The binder covers a mostly helical face of the plasmid maintenance system killer protein from endosymbiont GvMRE of Glomus versiforme, where aromatic and aliphatic side chains lie among threonines and charged groups. It is a 93-residue minibinder with three helices. Every structure and binding verdict here comes from computation, with no experimental measurement behind it.

Target sequence: MTAKKLFKDKDTEKVWNRIFVKKWSPSLQKKAWEEMTTLFAFAANLNQLKTIFGTDLEKLKGRRQGQHSIRVNDQFRLCFIWETGKVYQVELVDYHKERK

Starting binder: GEEDEELSEEELERLFLSDDDEWFRKLLRIFKILASLYREAVKDDGKKDSERKELYDAVQEAYELLKEIGDEEDSKKLDKLFSDFKDEIAKLQ

Computed backbone of the complex, before any changes:
């Protein structure tokens, strides 16, 4: 059973801590860090998140039911769980591989 | 005195040296939107104090992020912008 951790994986955690991840472009990591910063700053209220992110914020279905995502670019999303003002299990995901 | 008027998005962007940074501009828009929502919440007798506080905290958070991105000169302008916002709110109460 996974504890309620802020990040789902170490690579996403490295991006948050500004530690370079070789498999991802510098521009992706900069944008993901910016979107994570905005997400964490306004996480207390889901309606505020919807206002801030607009159509980039999506509630997910299927195998990711119970998660939300924020679009980072055409290929990548930040997926996360939101519960009662808190964010968990943040993951930078290559959504092209899931869309196939 | 002069009428208290909200600065347009363009006017806000021109105040700051960091106005060509896409993330800075996004946060300015967020600040403006949240400030407007808070202003309306202050006027709305039906709002709970906890709801007003939540909006105020969000406005302050946007302000603090903008200060982290901006340089020293923009940070001083942001301090004045936030101070003017608080003065405006005080007049509504």
């Amino acid at each position: 059973m996974t504890a309620k951790k802020l990040f789902k994986d170490k690579d996403t955690e490295k991006v948050w801590n500004r530690i370079f991840v070789k498999k991802w472009s510098p521009s992706l990591q900069k944008k993901a860090w910016e979107e994570m910063t905005t997400l964490f700053a306004f996480a207390a209220n889901l309606n505020q998140l919807k206002t801030i992110f607009g159509t980039d914020l999506e509630k997910l279905k299927g195998r990711r039911q119970g998660q939300h995502s924020i679009r980072v670019n055409d290929q990548f999303r930040l997926c996360f769980i939101w519960e009662t003002g808190k964010v968990y299990q943040v993951e930078l995901v290559d959504y092209h591989k899931e869309r196939k | 005195g002069e009428e208290d008027e909200e600065l347009s998005e363009e006017e806000l962007e021109r105040l700051f040296l960091s106005d060509d940074d896409e993330w800075f501009r996004k946060l300015l828009r967020i600040f403006k939107i949240l400030a407007s929502l808070y202003r309306e919440a202050v006027k709305d007798d039906g709002k709970k104090d906890s709801e007003r506080k939540e909006l105020y905290d969000a406005v302050q958070e946007a302000y603090e992020l903008l200060k982290e991105i901006g340089d020293e000169e923009d940070s001083k302008k942001l301090d004045k912008l936030f101070s003017d916002f608080k003065d405006e709110i005080a007049k509504l109460q």

All mutations are in the binder, and each trial modifies the running best, initially the starting design.

## Trial 1: Position 12

Binder Leu12, in helix 1, has no lasting target contact. Does Leu12→Lys enhance predicted affinity over the running best?

Prediction: No, it is diminished. Lys12 rests against target Pro26. Elsewhere, binder Asp20 pairs with target Lys30 but nears the like-charged target Glu34, and binder Trp23 loses its hydrogen bond to target Thr38. These costs may outweigh the gains.

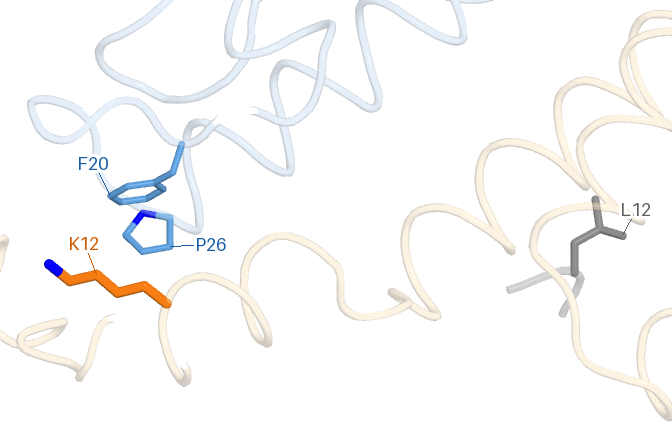
Leu12→Lys beside target Phe20 and Pro26, with the old side chain gray, the new one orange and target residues blue. The close-ups each come from a single predicted structure, whose polar contacts are dashed; the text goes by what most predictions agree on, which may be fewer bonds.

## Trial 2: Positions 23 and 58

Binder Trp23, in helix 2, lies against target Trp33, Glu34 and Thr37 and hydrogen-bonds to Thr38. Binder Ala58, in helix 3, touches target Phe42. Is Trp23→Phe/Ala58→Thr a help, a hindrance or neither?

Prediction: A hindrance. Phe23 keeps the packing without the hydrogen bond, and Thr58 reaches target Phe42 and Ala44. The binder shifts, and its Glu61 leaves target Ala41 and Phe42. Branched threonine may crowd this spot, though neither mutation is tested alone.

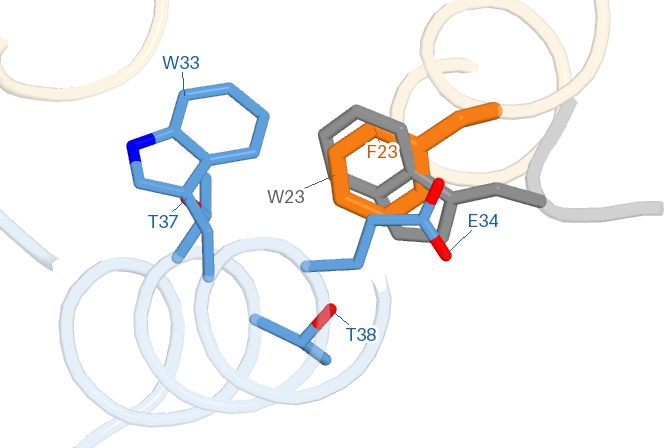
Trp23→Phe with target Trp33, Glu34, Thr37 and Thr38.

## Trial 3: Position 23

Binder Trp23 spreads its ring across target Trp33, Glu34 and Thr37. Does Trp23→Arg gain or lose modelled affinity?

Prediction: It loses a great deal, and no reliable bound arrangement emerges. Arginine could in principle pair with target Glu34, but a flexible, charged chain probably cannot replace a broad aromatic surface.

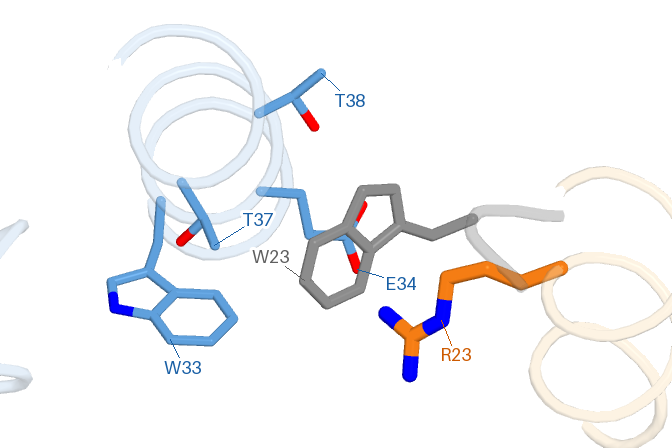
Trp23→Arg overlaid on the earlier complex, near target Trp33, Glu34, Thr37 and Thr38.

## Trial 4: Position 65

Binder Leu65, in helix 3, presses against target Phe42. Does Leu65→Ala improve or worsen predicted binding?

Prediction: It worsens it sharply, leaving the binder's placement uncertain. Removing three carbons likely opens a gap in the nonpolar packing around the target ring.

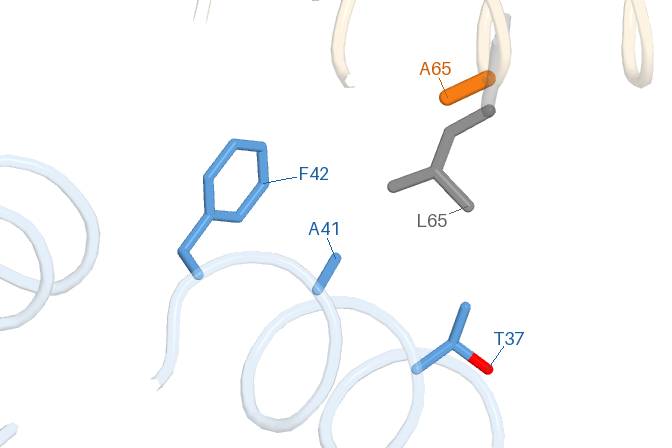
Leu65→Ala overlaid on the earlier complex, near target Thr37, Ala41 and Phe42.

## Trial 5: Position 26

Binder Lys26, in helix 2, forms a salt bridge with target Glu35. Does Lys26→Asn show enhanced computed affinity?

Prediction: No, it is greatly diminished, with no convincing docking. Asparagine is shorter and uncharged, which suggests that lysine's reach and positive charge matter here.

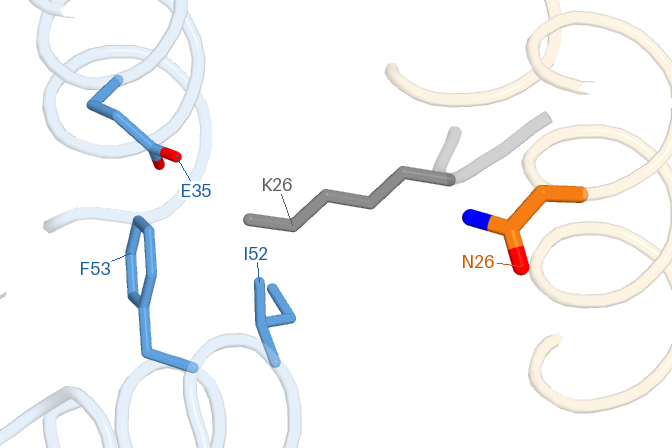
Lys26→Asn overlaid on the earlier complex, near target Glu35, Ile52 and Phe53.

## Trial 6: Positions 12 and 34

Binder Leu12 lacks a steady partner, while Leu34, in helix 2, meets target Phe42. What is the verdict on Leu12→Lys/Leu34→Phe: help, hindrance or neither?

Prediction: A help, and both mutations enter the running best. The binder repositions, with Phe34 spanning target Phe42, Gln48 and Ile52, and Lys12 touching target Phe20. Binder Trp23 switches its hydrogen bond to target Thr37. Since Lys12 alone is unfavorable, the gain points to Phe34, whose larger ring probably fills this patch better.

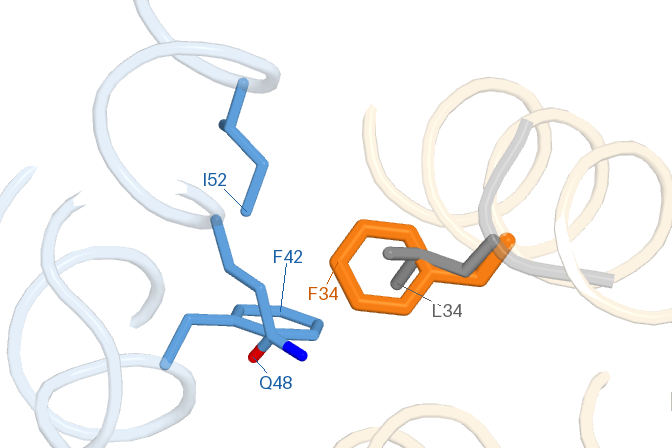
Leu34→Phe with target Phe42, Gln48 and Ile52.

## Trial 7: Positions 15 and 55

Binder Leu15, in helix 1, grazes target Pro26 and Lys30; binder Leu55, in helix 3, grazes target Gln48. Does Leu15→Phe/Leu55→Val gain or lose predicted affinity?

Prediction: It loses heavily, and the complex is poorly defined. Such faint contacts do not explain the drop; the leucines may instead support the binder's own fold.

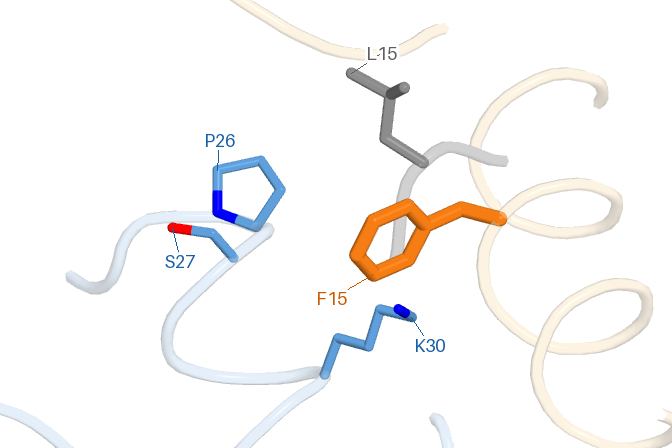
Leu15→Phe with target Pro26, Ser27 and Lys30.

## Trial 8: Positions 17 and 34

Binder Leu17, in a loop, leans on target Arg18, and binder Phe34 covers target Phe42, Gln48 and Ile52. Does Leu17→Val/Phe34→Leu improve or worsen modelled binding?

Prediction: It worsens it. The binder moves, Val17 has no stable partner, and Leu34 retains only target Phe42. This fits a preference for the larger ring at binder position 34, although the shorter valine may share the blame.

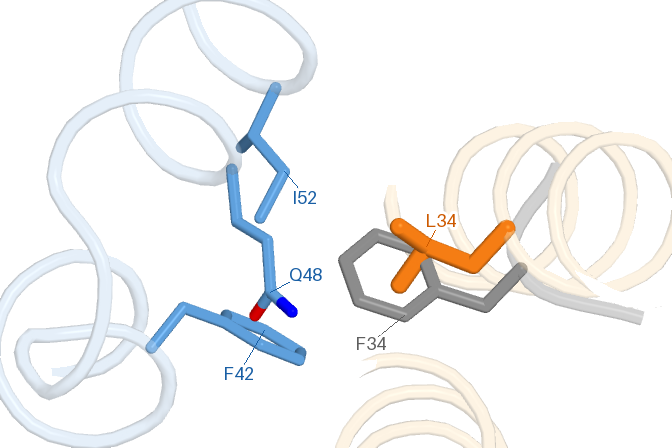
Phe34→Leu with target Phe42, Gln48 and Ile52.

## Trial 9: Positions 18 and 54

Binder loop residue Ser18 makes hydrogen bonds, one involving backbone, to target Lys30. Binder Glu54, in helix 3, brushes target Asn45 and Gln48. Does Ser18→Asp/Glu54→Val enhance expected affinity?

Prediction: No, it is much diminished. Val54 gains a backbone hydrogen bond to target Gln48, but Asp18 fails to hold target Lys30 despite its opposite charge. The binder shifts and its Phe34 leaves target Phe42, plausibly a costly separation.

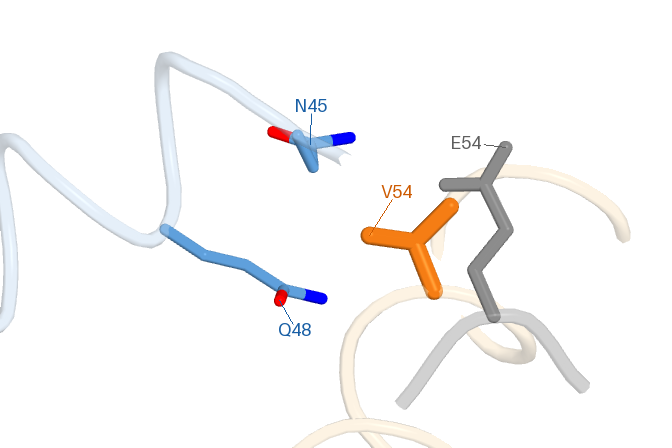
Glu54→Val with target Asn45 and Gln48.

## Trial 10: Positions 66 and 69

In binder helix 3, Leu66 contacts target Thr37, and Ile69 nestles against target Trp16, Trp33 and Thr37. Would Leu66→Asn/Ile69→Lys help, hinder or do neither?

Prediction: It is a severe hindrance, yielding no trustworthy complex. Polar replacements probably suit this tryptophan-rich surface poorly, though their separate effects are unknown.

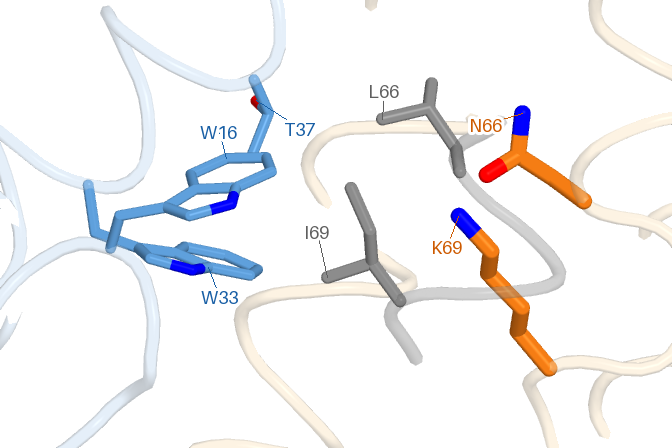
Leu66→Asn/Ile69→Lys overlaid on the earlier complex, near target Trp16, Trp33 and Thr37.

## Trial 11: Position 20

Binder Asp20, early in helix 2, only skims target Lys30. Does Asp20→Glu gain or lose computed affinity?

Prediction: It loses affinity, even though Glu20 forms a salt bridge with target Arg18. Binder Trp23 also moves its hydrogen bond from target Thr37 to Thr38. The contacts offer no clear reason for the decline.

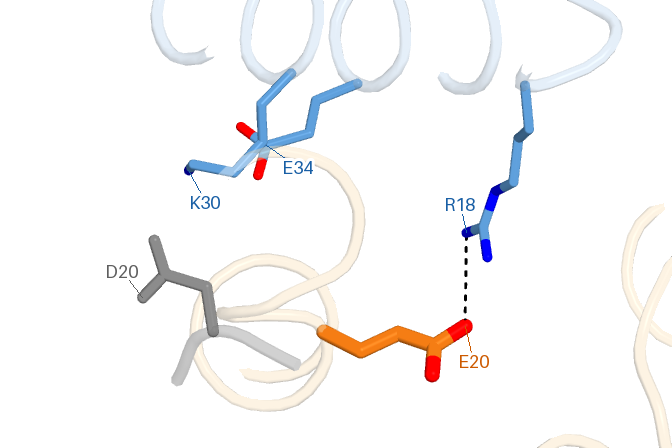
Asp20→Glu with target Arg18, Lys30 and Glu34.

## Trial 12: Positions 12 and 31

Binder Lys12 lies against target Phe20, and binder Phe31, in helix 2, just reaches target Phe42. Does Lys12→Pro/Phe31→Leu improve or worsen predicted binding?

Prediction: It worsens it greatly, and the binder cannot be placed with confidence. Proline may disrupt helix 1, while losing the ring may loosen the binder's core.

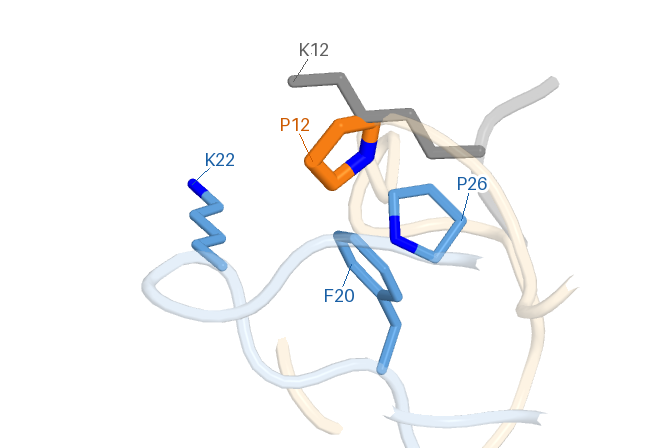
Lys12→Pro overlaid on the earlier complex, near target Phe20, Lys22 and Pro26.

## Trial 13: Positions 18 and 58

Binder Ser18 hydrogen-bonds to target Lys30, and binder Ala58 sits on target Phe42. Does Ser18→Gly/Ala58→Gly enhance modelled affinity?

Prediction: No, it is diminished. Both glycines make only glancing contacts, and as the binder shifts, its Ala62 leaves target Ala41 and Phe42. Lost side chains and a more flexible backbone could both contribute.

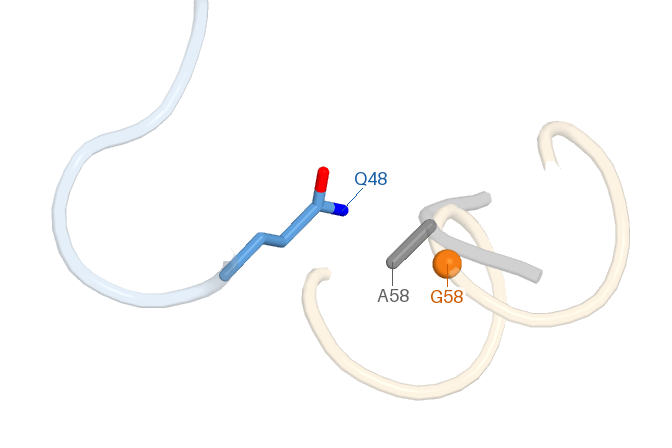
Ala58→Gly near target Gln48, with the old binder overlaid on the new complex.

## Trial 14: Position 20

Binder Asp20 remains in marginal contact with target Lys30. Is Asp20→Gln a help, a hindrance or neither?

Prediction: A hindrance. Gln20 finds no steady partner, binder Lys26 approaches the like-charged target Lys31, and binder Ala62 loses its packing. Since glutamate also fares worse, charge alone seems insufficient; the short aspartate may suit the start of this helix.

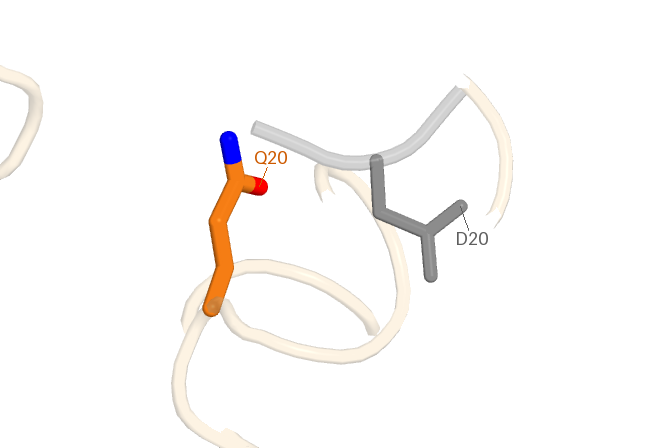
Asp20→Gln, with no target residue near enough to draw.

## Trial 15: Positions 23 and 54

Binder Trp23 covers target Trp33, Glu34 and Thr37, hydrogen-bonding to the last, while binder Glu54 skirts target Asn45 and Gln48. Does Trp23→Phe/Glu54→Asp gain or lose predicted affinity?

Prediction: It gains affinity, and both mutations join the running best. Phe23 preserves the packing without the hydrogen bond, and Asp54 makes a backbone hydrogen bond to target Gln48. Binder Phe34 adds target Thr51, and binder Glu61 regains target Phe42. An aromatic ring appears sufficient at position 23, but Phe23 also features in the unfavorable second trial, so neither mutation earns sole credit.

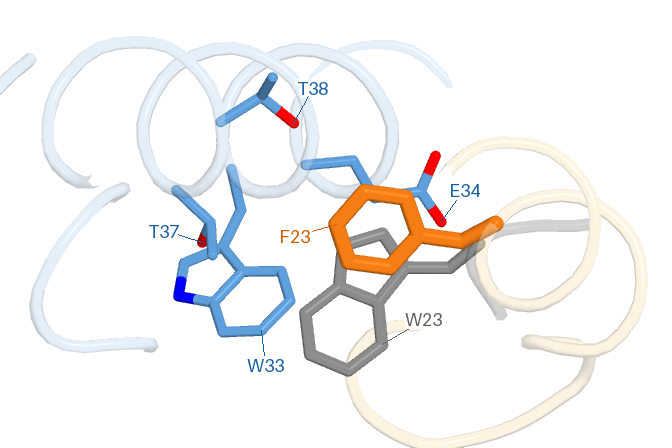
Trp23→Phe beside target Trp33, Glu34, Thr37 and Thr38.

## Trial 16: Positions 18 and 65

Binder Ser18 now has no persistent contact, and binder Leu65 rests on target Thr37. Does Ser18→Tyr/Leu65→Lys improve or worsen computed binding?

Prediction: It worsens it severely. Tyr18 settles against target Lys30, but Lys65 scarcely reaches target Ala41. Lost nonpolar packing at position 65 is a likely cause, echoing the alanine result, although tyrosine may contribute.

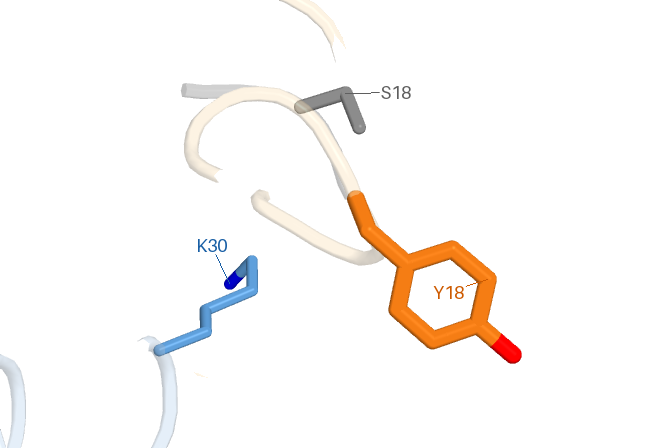
Ser18→Tyr with target Lys30.

## Trial 17: Positions 5 and 19

Neither binder Glu5, in a loop, nor Asp19, in helix 2, consistently touches the target. Does Glu5→Arg/Asp19→Tyr enhance expected affinity?

Prediction: No, it is comparable, and the running best stays. Neither new side chain engages the target, which probably explains the tolerance. Added packing elsewhere, including binder Phe16 on target Val15 and Arg18, brings no evident benefit.

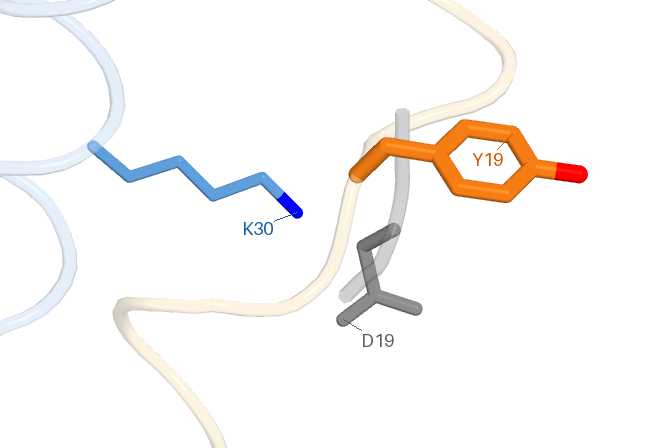
Asp19→Tyr near target Lys30, with the old binder overlaid on the new complex.

## Trial 18: Position 37

Binder Leu37, in helix 2, lightly touches target Thr51. What is the verdict on Leu37→Glu: help, hindrance or neither?

Prediction: A help, and the mutation is kept. Glu37 still only grazes target Thr51, while binder Asp19 gains contact with target Lys30. The local contacts do not explain the gain; a polar residue may simply suit the rim of the interface.

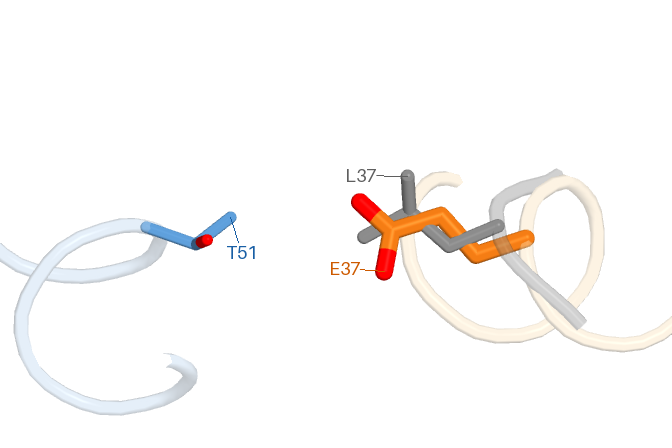
Leu37→Glu with target Thr51.

## The overall best design

The best design carries Leu12→Lys/Trp23→Phe/Leu34→Phe/Leu37→Glu/Glu54→Asp. It is predicted to bind far better than the starting design, with a confidently modelled interface.

Final binder: GEEDEELSEEEKERLFLSDDDEFFRKLLRIFKIFASEYREAVKDDGKKDSERKDLYDAVQEAYELLKEIGDEEDSKKLDKLFSDFKDEIAKLQ

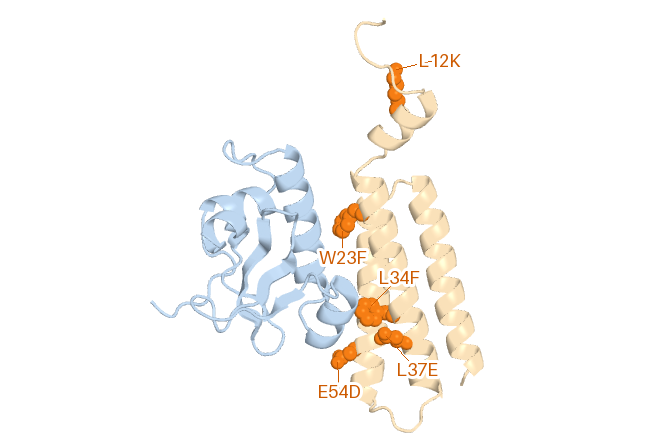
The final complex, with the target pale blue, the binder pale orange and side chains that differ from the start as orange spheres.

## What this target wants

The predictions favor nonpolar packing around target Phe42 and Ile52. Binder Ile30 and Phe34 cover both, with phenylalanine preferred over leucine at position 34. Binder Ala58 and Glu61 also meet target Phe42, and both paired mutations that replace this alanine fare worse.

Around target Thr37, the models favor an aromatic ring at binder position 23 and a sizable aliphatic side chain at 65, probably with nonpolar residues at 66 and 69 too. Polar contacts flank this packing: binder Lys26 pairs with target Glu35, binder Asp20 pairs with target Lys30, and binder Asp54 makes a backbone hydrogen bond to target Gln48. At binder position 37, glutamate is preferred over leucine.

The predictions argue most clearly against arginine at binder position 23, alanine at 65, asparagine at 26, and glutamate or glutamine at 20. Paired mutations also suggest caution with proline or glycine in the helices, and with changing hydrophobic residues that hardly meet the target but may hold the binder in shape.